The starting design is a nanobody modelled against an HTH asnC-type domain-containing protein, with its three CDR loops laid across a surface of strand, helix and loop. All structures and binding effects described here are computed, and none has been measured.

Target sequence: MASQKSLELDAFDIAILNAVQRCYTTPLRVIGEEVNLSTAAVQRRIKRMEEAGVIVGNVAVVDPERVGKPITVIVEVHAERTNTAAVAALKKALSGPEVQQCYYVTGEADFVLILNVATMTEYEALARRLFDDNDNIKWYHTAVVLNRVKVGLEVPLG

Starting nanobody: QVQLVESGGGLVQAGGSLRLSCAVSGRTSNIIDFGWFRQAPGKEREFVATIFSKGDFTLYADSVKGRFTISRDTAKNMVFLQMNSLKIEDTALYYCAVFVHHPKKSKDSGSQGYYWGQGTQVTVSS

Predicted starting complex, target first:
Amino acid sequence: MASQKSLELDAFDIAILNAVQRCYTTPLRVIGEEVNLSTAAVQRRIKRMEEAGVIVGNVAVVDPERVGKPITVIVEVHAERTNTAAVAALKKALSGPEVQQCYYVTGEADFVLILNVATMTEYEALARRLFDDNDNIKWYHTAVVLNRVKVGLEVPLG
Amino acid sequence: QVQLVESGGGLVQAGGSLRLSCAVSGRTSNIIDFGWFRQAPGKEREFVATIFSKGDFTLYADSVKGRFTISRDTAKNMVFLQMNSLKIEDTALYYCAVFVHHPKKSKDSGSQGYYWGQGTQVTVSS
Repeated sequence: MASQKSLELDAFDIAILNAVQRCYTTPLRVIGEEVNLSTAAVQRRIKRMEEAGVIVGNVAVVDPERVGKPITVIVEVHAERTNTAAVAALKKALSGPEVQQCYYVTGEADFVLILNVATMTEYEALARRLFDDNDNIKWYHTAVVLNRVKVGLEVPLG
Repeated sequence: QVQLVESGGGLVQAGGSLRLSCAVSGRTSNIIDFGWFRQAPGKEREFVATIFSKGDFTLYADSVKGRFTISRDTAKNMVFLQMNSLKIEDTALYYCAVFVHHPKKSKDSGSQGYYWGQGTQVTVSS
């Protein structure tokens, strides 16, 4: 198969993406009514966008406070060594199941992590294992989230 | 280094009230949260309450929720635990603790974490 090119999205694709980002389980007929397409056309477009990697997943979004993880922590991490192999190792070390989000970033820090924990005692133990015990981490900075003003994964589209 | 001195413990009858105080001194600019923990004889130390150094975010253990209130006097670097409707099972040595972060991202190992006071005894009698 020839190398895949990026899927070019038309106005109907954008309208479908806006609808599914709000609620992925919305019936296809309802989406079709909203965007003025048949159910079959909506289905084909969604499948195409999934196959092309435009839609990369569908998951429940959970409120951490309601599941016993009321403390959200943002951690900036700065590496001692930034060669390609060292960065690859850090990406792996910092992307385990305890980490909600991990970004490799520009600026003074090298990574930004989002964690959700039940207590600061839990965070202390997690920080020791993830950061203090890693010899390639020069420093890390802890910021505890006081209020989740706006949290989501929706990408604004025209 | 942070220093913590608890006071206000004592003997109180079940159903009564008591107010614990904690004076926090030394290097206080790096404190993320102020907390109270307790340890009953033969048991592990357990979390009671915390208040974060900025804003109004507080957390309580389920066993004390609705009965205990944590608060701060920021100007005096004081932390308080108001304990109402005390029960015999609240009997414990109560520790003031602070979680410290080092904003310079120091290479000093072990610098981030909890620092503890010596504790103040609370005894609830029937």

Residues are numbered sequentially along each chain, without an antibody numbering scheme. The binder's I32, in CDR1, rests against target T142 and V144. In CDR2, F52 covers target I71, M120 and V144, while K54 meets target L146 and L59 meets target P70 and I71. From CDR3, F99 and Y114 lie against the target helix bearing M120 and E124, and H101, K105 and Q112 address the strand running from Y140 to T142. Each trial makes substitutions in the incumbent, the best binder so far, and is compared with it.

In trial 1, the combination of P103T, K105N and Y114H in CDR3 is predicted to be about neutral for binding. Position 103 stays peripheral, and N105 gives up the lysine's contact with target Y140. H114 keeps the tyrosine's packing against target M120 and T121 and still hydrogen-bonds to E124, which suggests that a smaller ring can serve here. The starting design remains the incumbent.

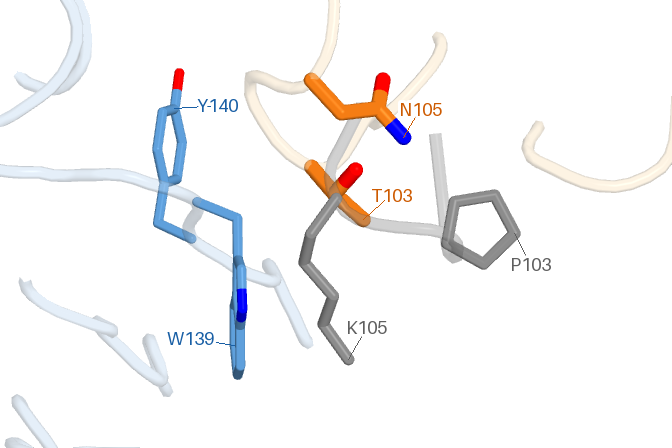
K105N and P103T near target W139 and Y140, with the old binder laid onto the new pose, old side chains gray, new ones orange and target residues blue. Only one of the repeated predictions is pictured each time, with dashes for its possible hydrogen bonds; only those that persist from model to model count as bonds in the text.

In trial 2, F99V makes for a far worse predicted binder. The phenylalanine spans M120, Y123 and E124 on the target helix, and with valine the model finds no reliable way to seat the nanobody. Valine is hydrophobic too, so the likely deficit is the reach and broad face of the ring.

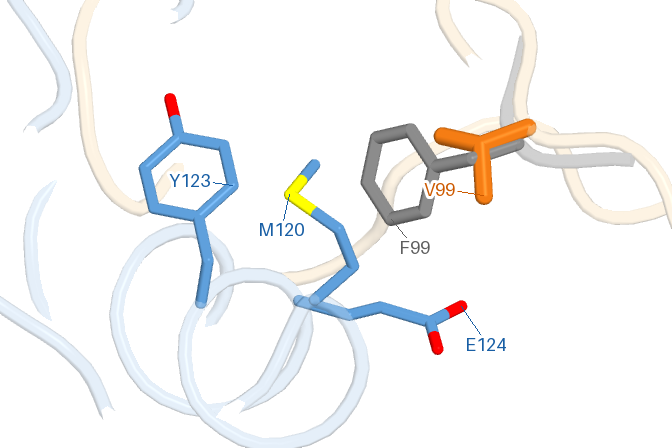
F99V beside target M120, Y123 and E124, with the variant laid onto the earlier pose.

For D33T, F52M and F57R in trial 3, the model expects binding to fall. T33 draws closer to target M120, and R57 gains a salt bridge to target E65 and hydrogen bonds to the backbone of P70 and V145. However, M52 leaves target I71 and M120, touching only V144 and L146, and the binder's Y114 loses its backbone hydrogen bond to target E124. The lost aromatic packing may outweigh the polar gains, though the trial cannot separate them.

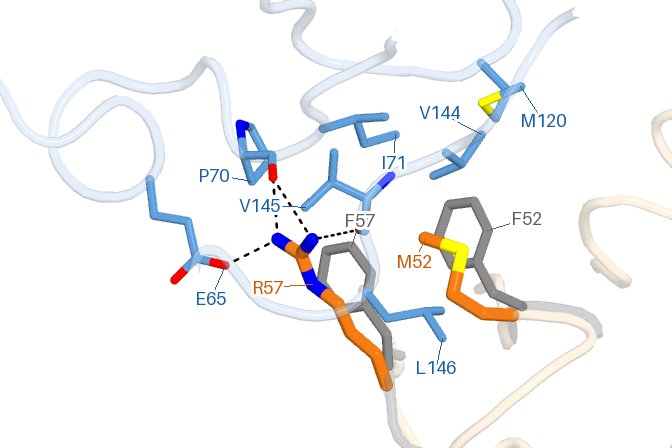
F52M and F57R among target E65, P70, I71, M120 and V144 to L146.

Trial 4 brings Q112I, which leaves the predicted interaction much as it was. Glutamine's hydrogen bonds to target Y140 and T142 give way to nonpolar contact with Y123, A127 and Y140. The binder's H101 gains a hold on target Y140, while Y114 loses its backbone bond to target E124. The exchange appears even, and the incumbent stays.

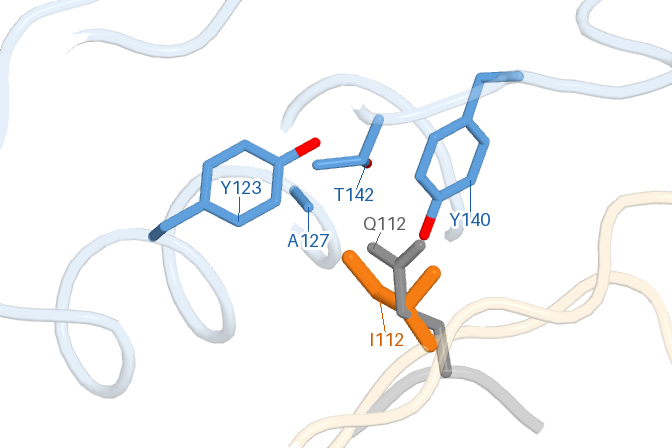
Q112I with target Y123, A127, Y140 and T142.

The predicted affinity conferred by I32L and D33L, in trial 5, trails far behind the incumbent's. I32 had fitted against target T142 and V144, and D33 had only grazed M120; the variant has no dependable pose. Altered branching at 32 or a greasy side chain at 33 could disturb CDR1, but the contacts do not identify the cause.

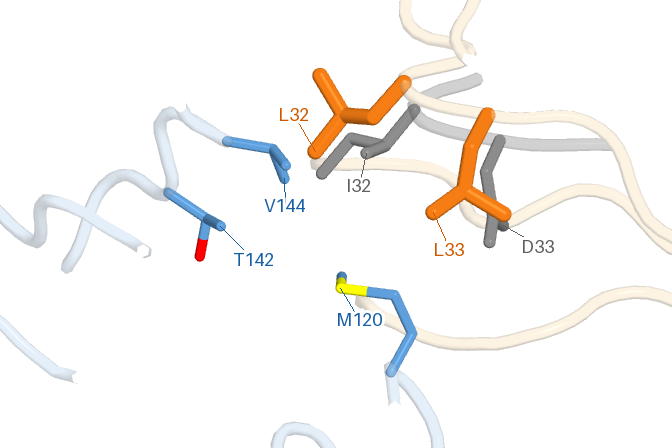
I32L and D33L near target M120, T142 and V144.

In trial 6, the combined D33W, L59Y and P103L change is predicted to hurt binding severely, and no credible complex emerges. Of the residues replaced, only L59 made substantial contact, with target P70 and I71. Tyrosine there or tryptophan at 33 may be too bulky, although neither is tested alone.

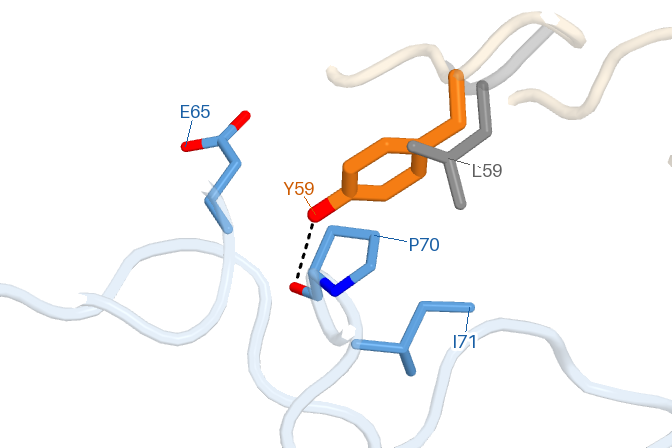
L59Y beside target E65, P70 and I71.

In trial 7, P103V makes for an essentially unchanged binder in the model. Proline brushes target H141, and valine brushes W139 and Y140 instead. Like the threonine in trial 1, it stays at the margin, where the side chain seems to matter little. The proline is retained.

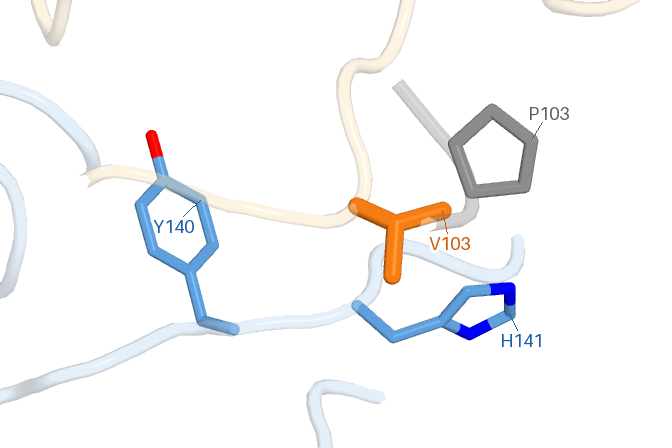
P103V near target Y140 and H141.

For Y114V in trial 8, binding is expected to drop. Valine touches target T121 and E124 but loses M120 and the backbone hydrogen bond to E124. New contacts from the binder's D33, F47 and W116 evidently do not compensate. Since histidine was tolerated in trial 1, a ring that reaches target M120 seems to be the useful feature.

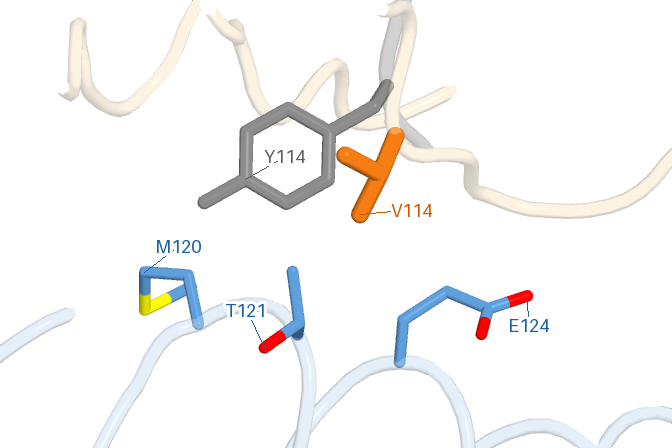
Y114V against target M120, T121 and E124.

Trial 9 pairs F57Y with F99L and greatly weakens the predicted interaction, leaving the binder's placement uncertain. F57 had only skirted target P70, V145 and L146, whereas F99 was set firmly against the helix. The result with valine makes position 99 the likelier cause, suggesting that even leucine cannot replace the ring.

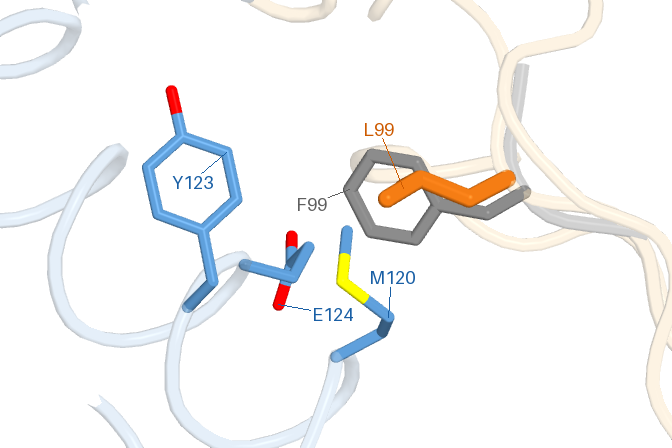
F99L beside target M120, Y123 and E124.

With F99K, H101K and Q112I in trial 10, the modelled affinity falls far short of the incumbent's, and the pose is unresolved. Q112I was tolerated alone, so suspicion rests on the lysines. One puts a flexible, charged chain where a ring covered target M120 and Y123. The other replaces a histidine that lay along target H141 and T142 and bonded to the T142 backbone.

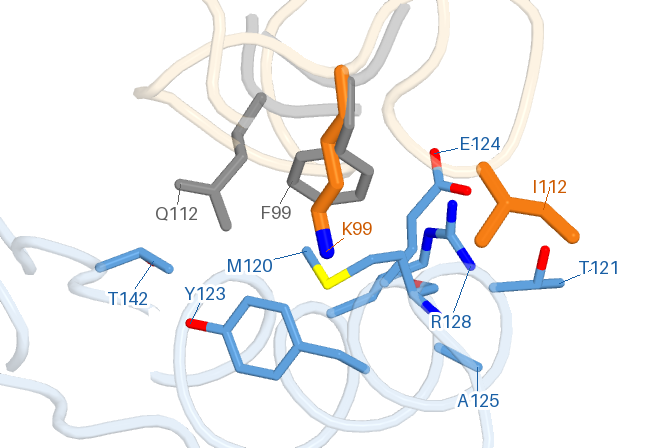
Q112I and F99K near target M120, Y123, E124, R128 and T142, with the variant laid onto the earlier pose.

In trial 11, F52E together with F99P is predicted to do great harm to binding. Both rings that flank target M120 disappear, and the model cannot settle on a complex. Glutamate is a poor chemical match for nonpolar target I71 and V144, and proline restricts the backbone while offering little reach. Either could be enough.

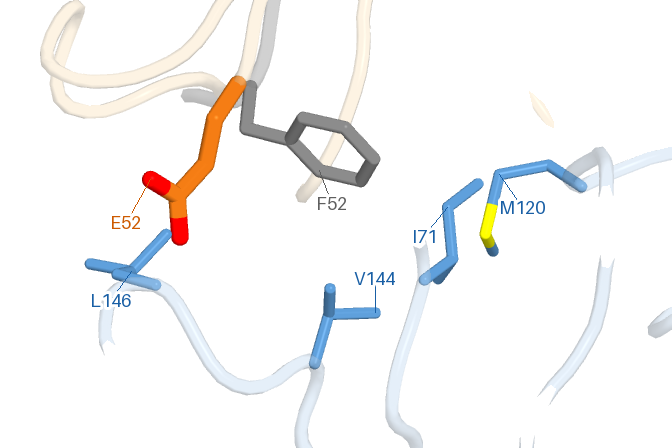
F52E among target I71, M120, V144 and L146, with the variant laid onto the earlier pose.

In trial 12, H101Q makes for a better predicted binder. Glutamine preserves the histidine's packing along target H141 and T142 and its bond to the T142 backbone, then adds hydrogen bonds to both residues. A flexible amide that can donate and accept at once plausibly fits this polar stretch of strand better than a rigid ring. The variant becomes the incumbent.

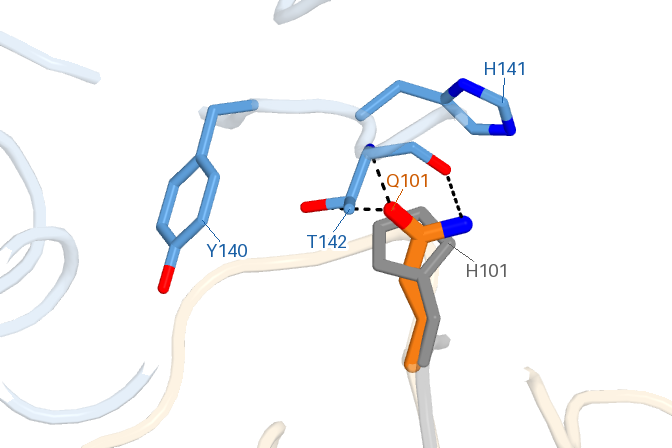
H101Q alongside target Y140, H141 and T142.

For F52H, K105H and Y114T in trial 13, the model expects binding to fall steeply and offers no trustworthy pose. K105 barely reaches target W139 in this incumbent, so the other substitutions are the stronger suspects. Histidine brings polarity to the patch at target I71, M120 and V144, and threonine removes the ring at 114, as valine did.

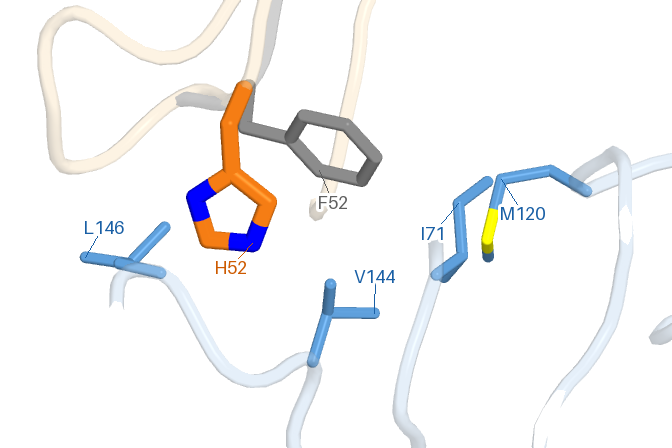
F52H among target I71, M120, V144 and L146, with the variant laid onto the earlier pose.

Trial 14 combines F52P, K107H and Y114R, sharply weakening the predicted interaction. K107 had no consistent target contact, but F52 and Y114 both leaned on target M120. No convincing pose survives their replacement by a short proline and a charged arginine, and their separate effects remain unknown.

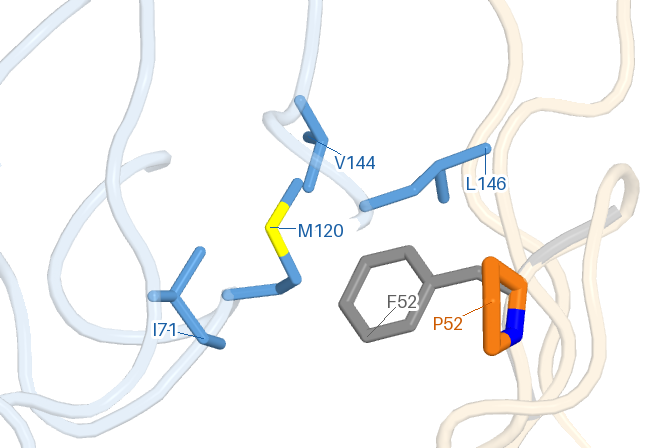
F52P among target I71, M120, V144 and L146, with the variant laid onto the earlier pose.

In trial 15, the predicted affinity conferred by S109G, Q112A and G113Y exceeds the incumbent's. Serine 109 had no steady partner, but the glycine forms a backbone-to-backbone hydrogen bond with target Y140. A112 gives up glutamine's side-chain bonds and holds Y140 through its own backbone, while Y113 presses against target E124, which glycine scarcely reached. The binder's S111 also gains a hydrogen bond to target D132, and its K104 a salt bridge to target E108. Smaller side chains may let CDR3 settle closer, but the credit belongs to the set, and all three are carried forward.

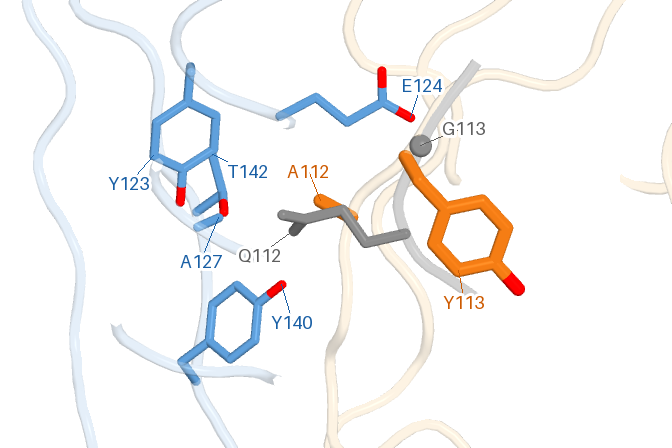
Q112A and G113Y with target Y123, E124, A127, Y140 and T142.

In trial 16, the F57R and S111G change is predicted to help binding. Arginine keeps phenylalanine's contact with target L146 and donates hydrogen bonds to the backbone of P70 and V145. G111 uses its backbone to bond with target D132 and Y140. The binder's F52 extends to target L146 and Q101 gains bonds along the strand, though K104 loses its salt bridge and packing. The pair enters the incumbent, with neither isolated as the cause. F57R also appeared in trial 3, a reminder that a losing combination need not condemn each member.

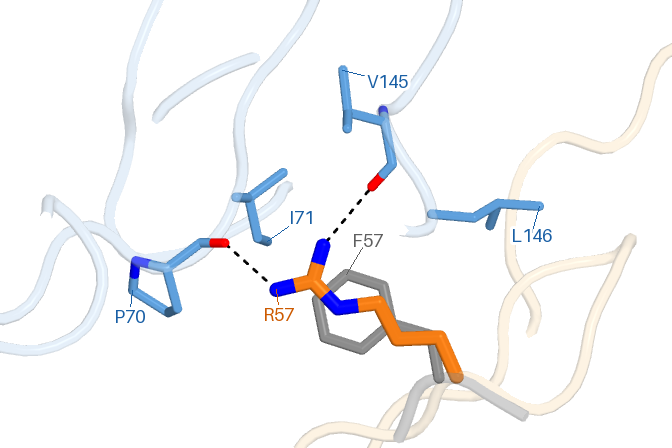
F57R beside target P70, I71, V145 and L146.

In trial 17, G110S makes for a worse binder in the prediction. Glycine lightly touches target D132 and Y140, and serine retains only the slight contact with D132. So small a difference does not explain the loss; the loop may need a backbone shape that glycine adopts more easily. G110 stays.

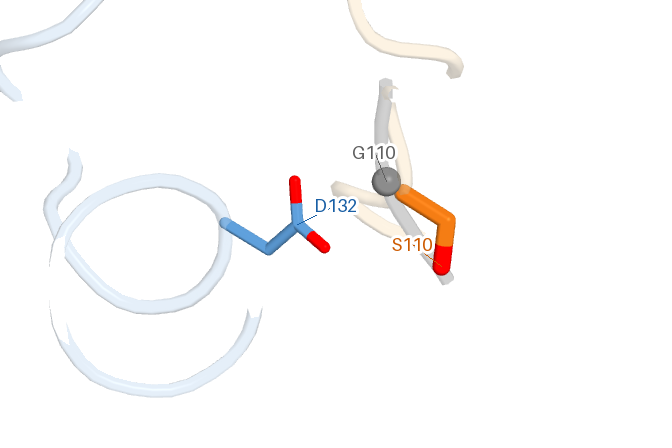
G110S near target D132.

The best design overall comes from trial 16 and carries F57R, H101Q, S109G, S111G, Q112A and G113Y. Its interface is modelled with confidence, and it is predicted to bind far better than the starting design.

Final nanobody: QVQLVESGGGLVQAGGSLRLSCAVSGRTSNIIDFGWFRQAPGKEREFVATIFSKGDRTLYADSVKGRFTISRDTAKNMVFLQMNSLKIEDTALYYCAVFVQHPKKSKDGGGAYYYWGQGTQVTVSS

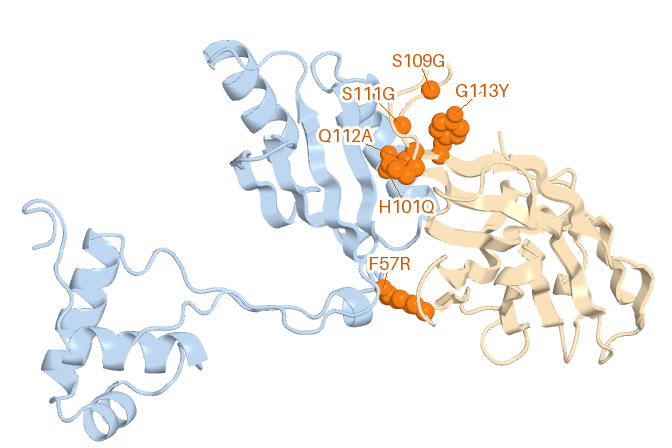
The whole final complex, with the target pale blue, the binder pale orange and side chains that differ from the start shown as orange spheres.

The predictions favor an aromatic core around target M120, supplied by the binder's F52, F99 and Y114. Every variant that replaces F52 or F99 fares worse, although only F99V does so in isolation, and position 114 appears to want a ring. I32 and L59 provide aliphatic contacts beside this core and are best retained.

Around the core, the predictions favor hydrogen bonds, many to the target's backbone. Glutamine at 101 suits the strand from Y140 to T142, and arginine at 57 reaches target P70 and V145. The unchanged K105 ends up bonding to the backbone of target F131, D132, N134 and I137, so its early dispensability may no longer hold. Glycines at 109 to 111 and alanine at 112 accompany a close approach to target D132 and Y140, with Y113 against E124. The changes to avoid are shrinking or charging the core rings, adding bulk at 33 and 59 together, and giving position 110 a side chain.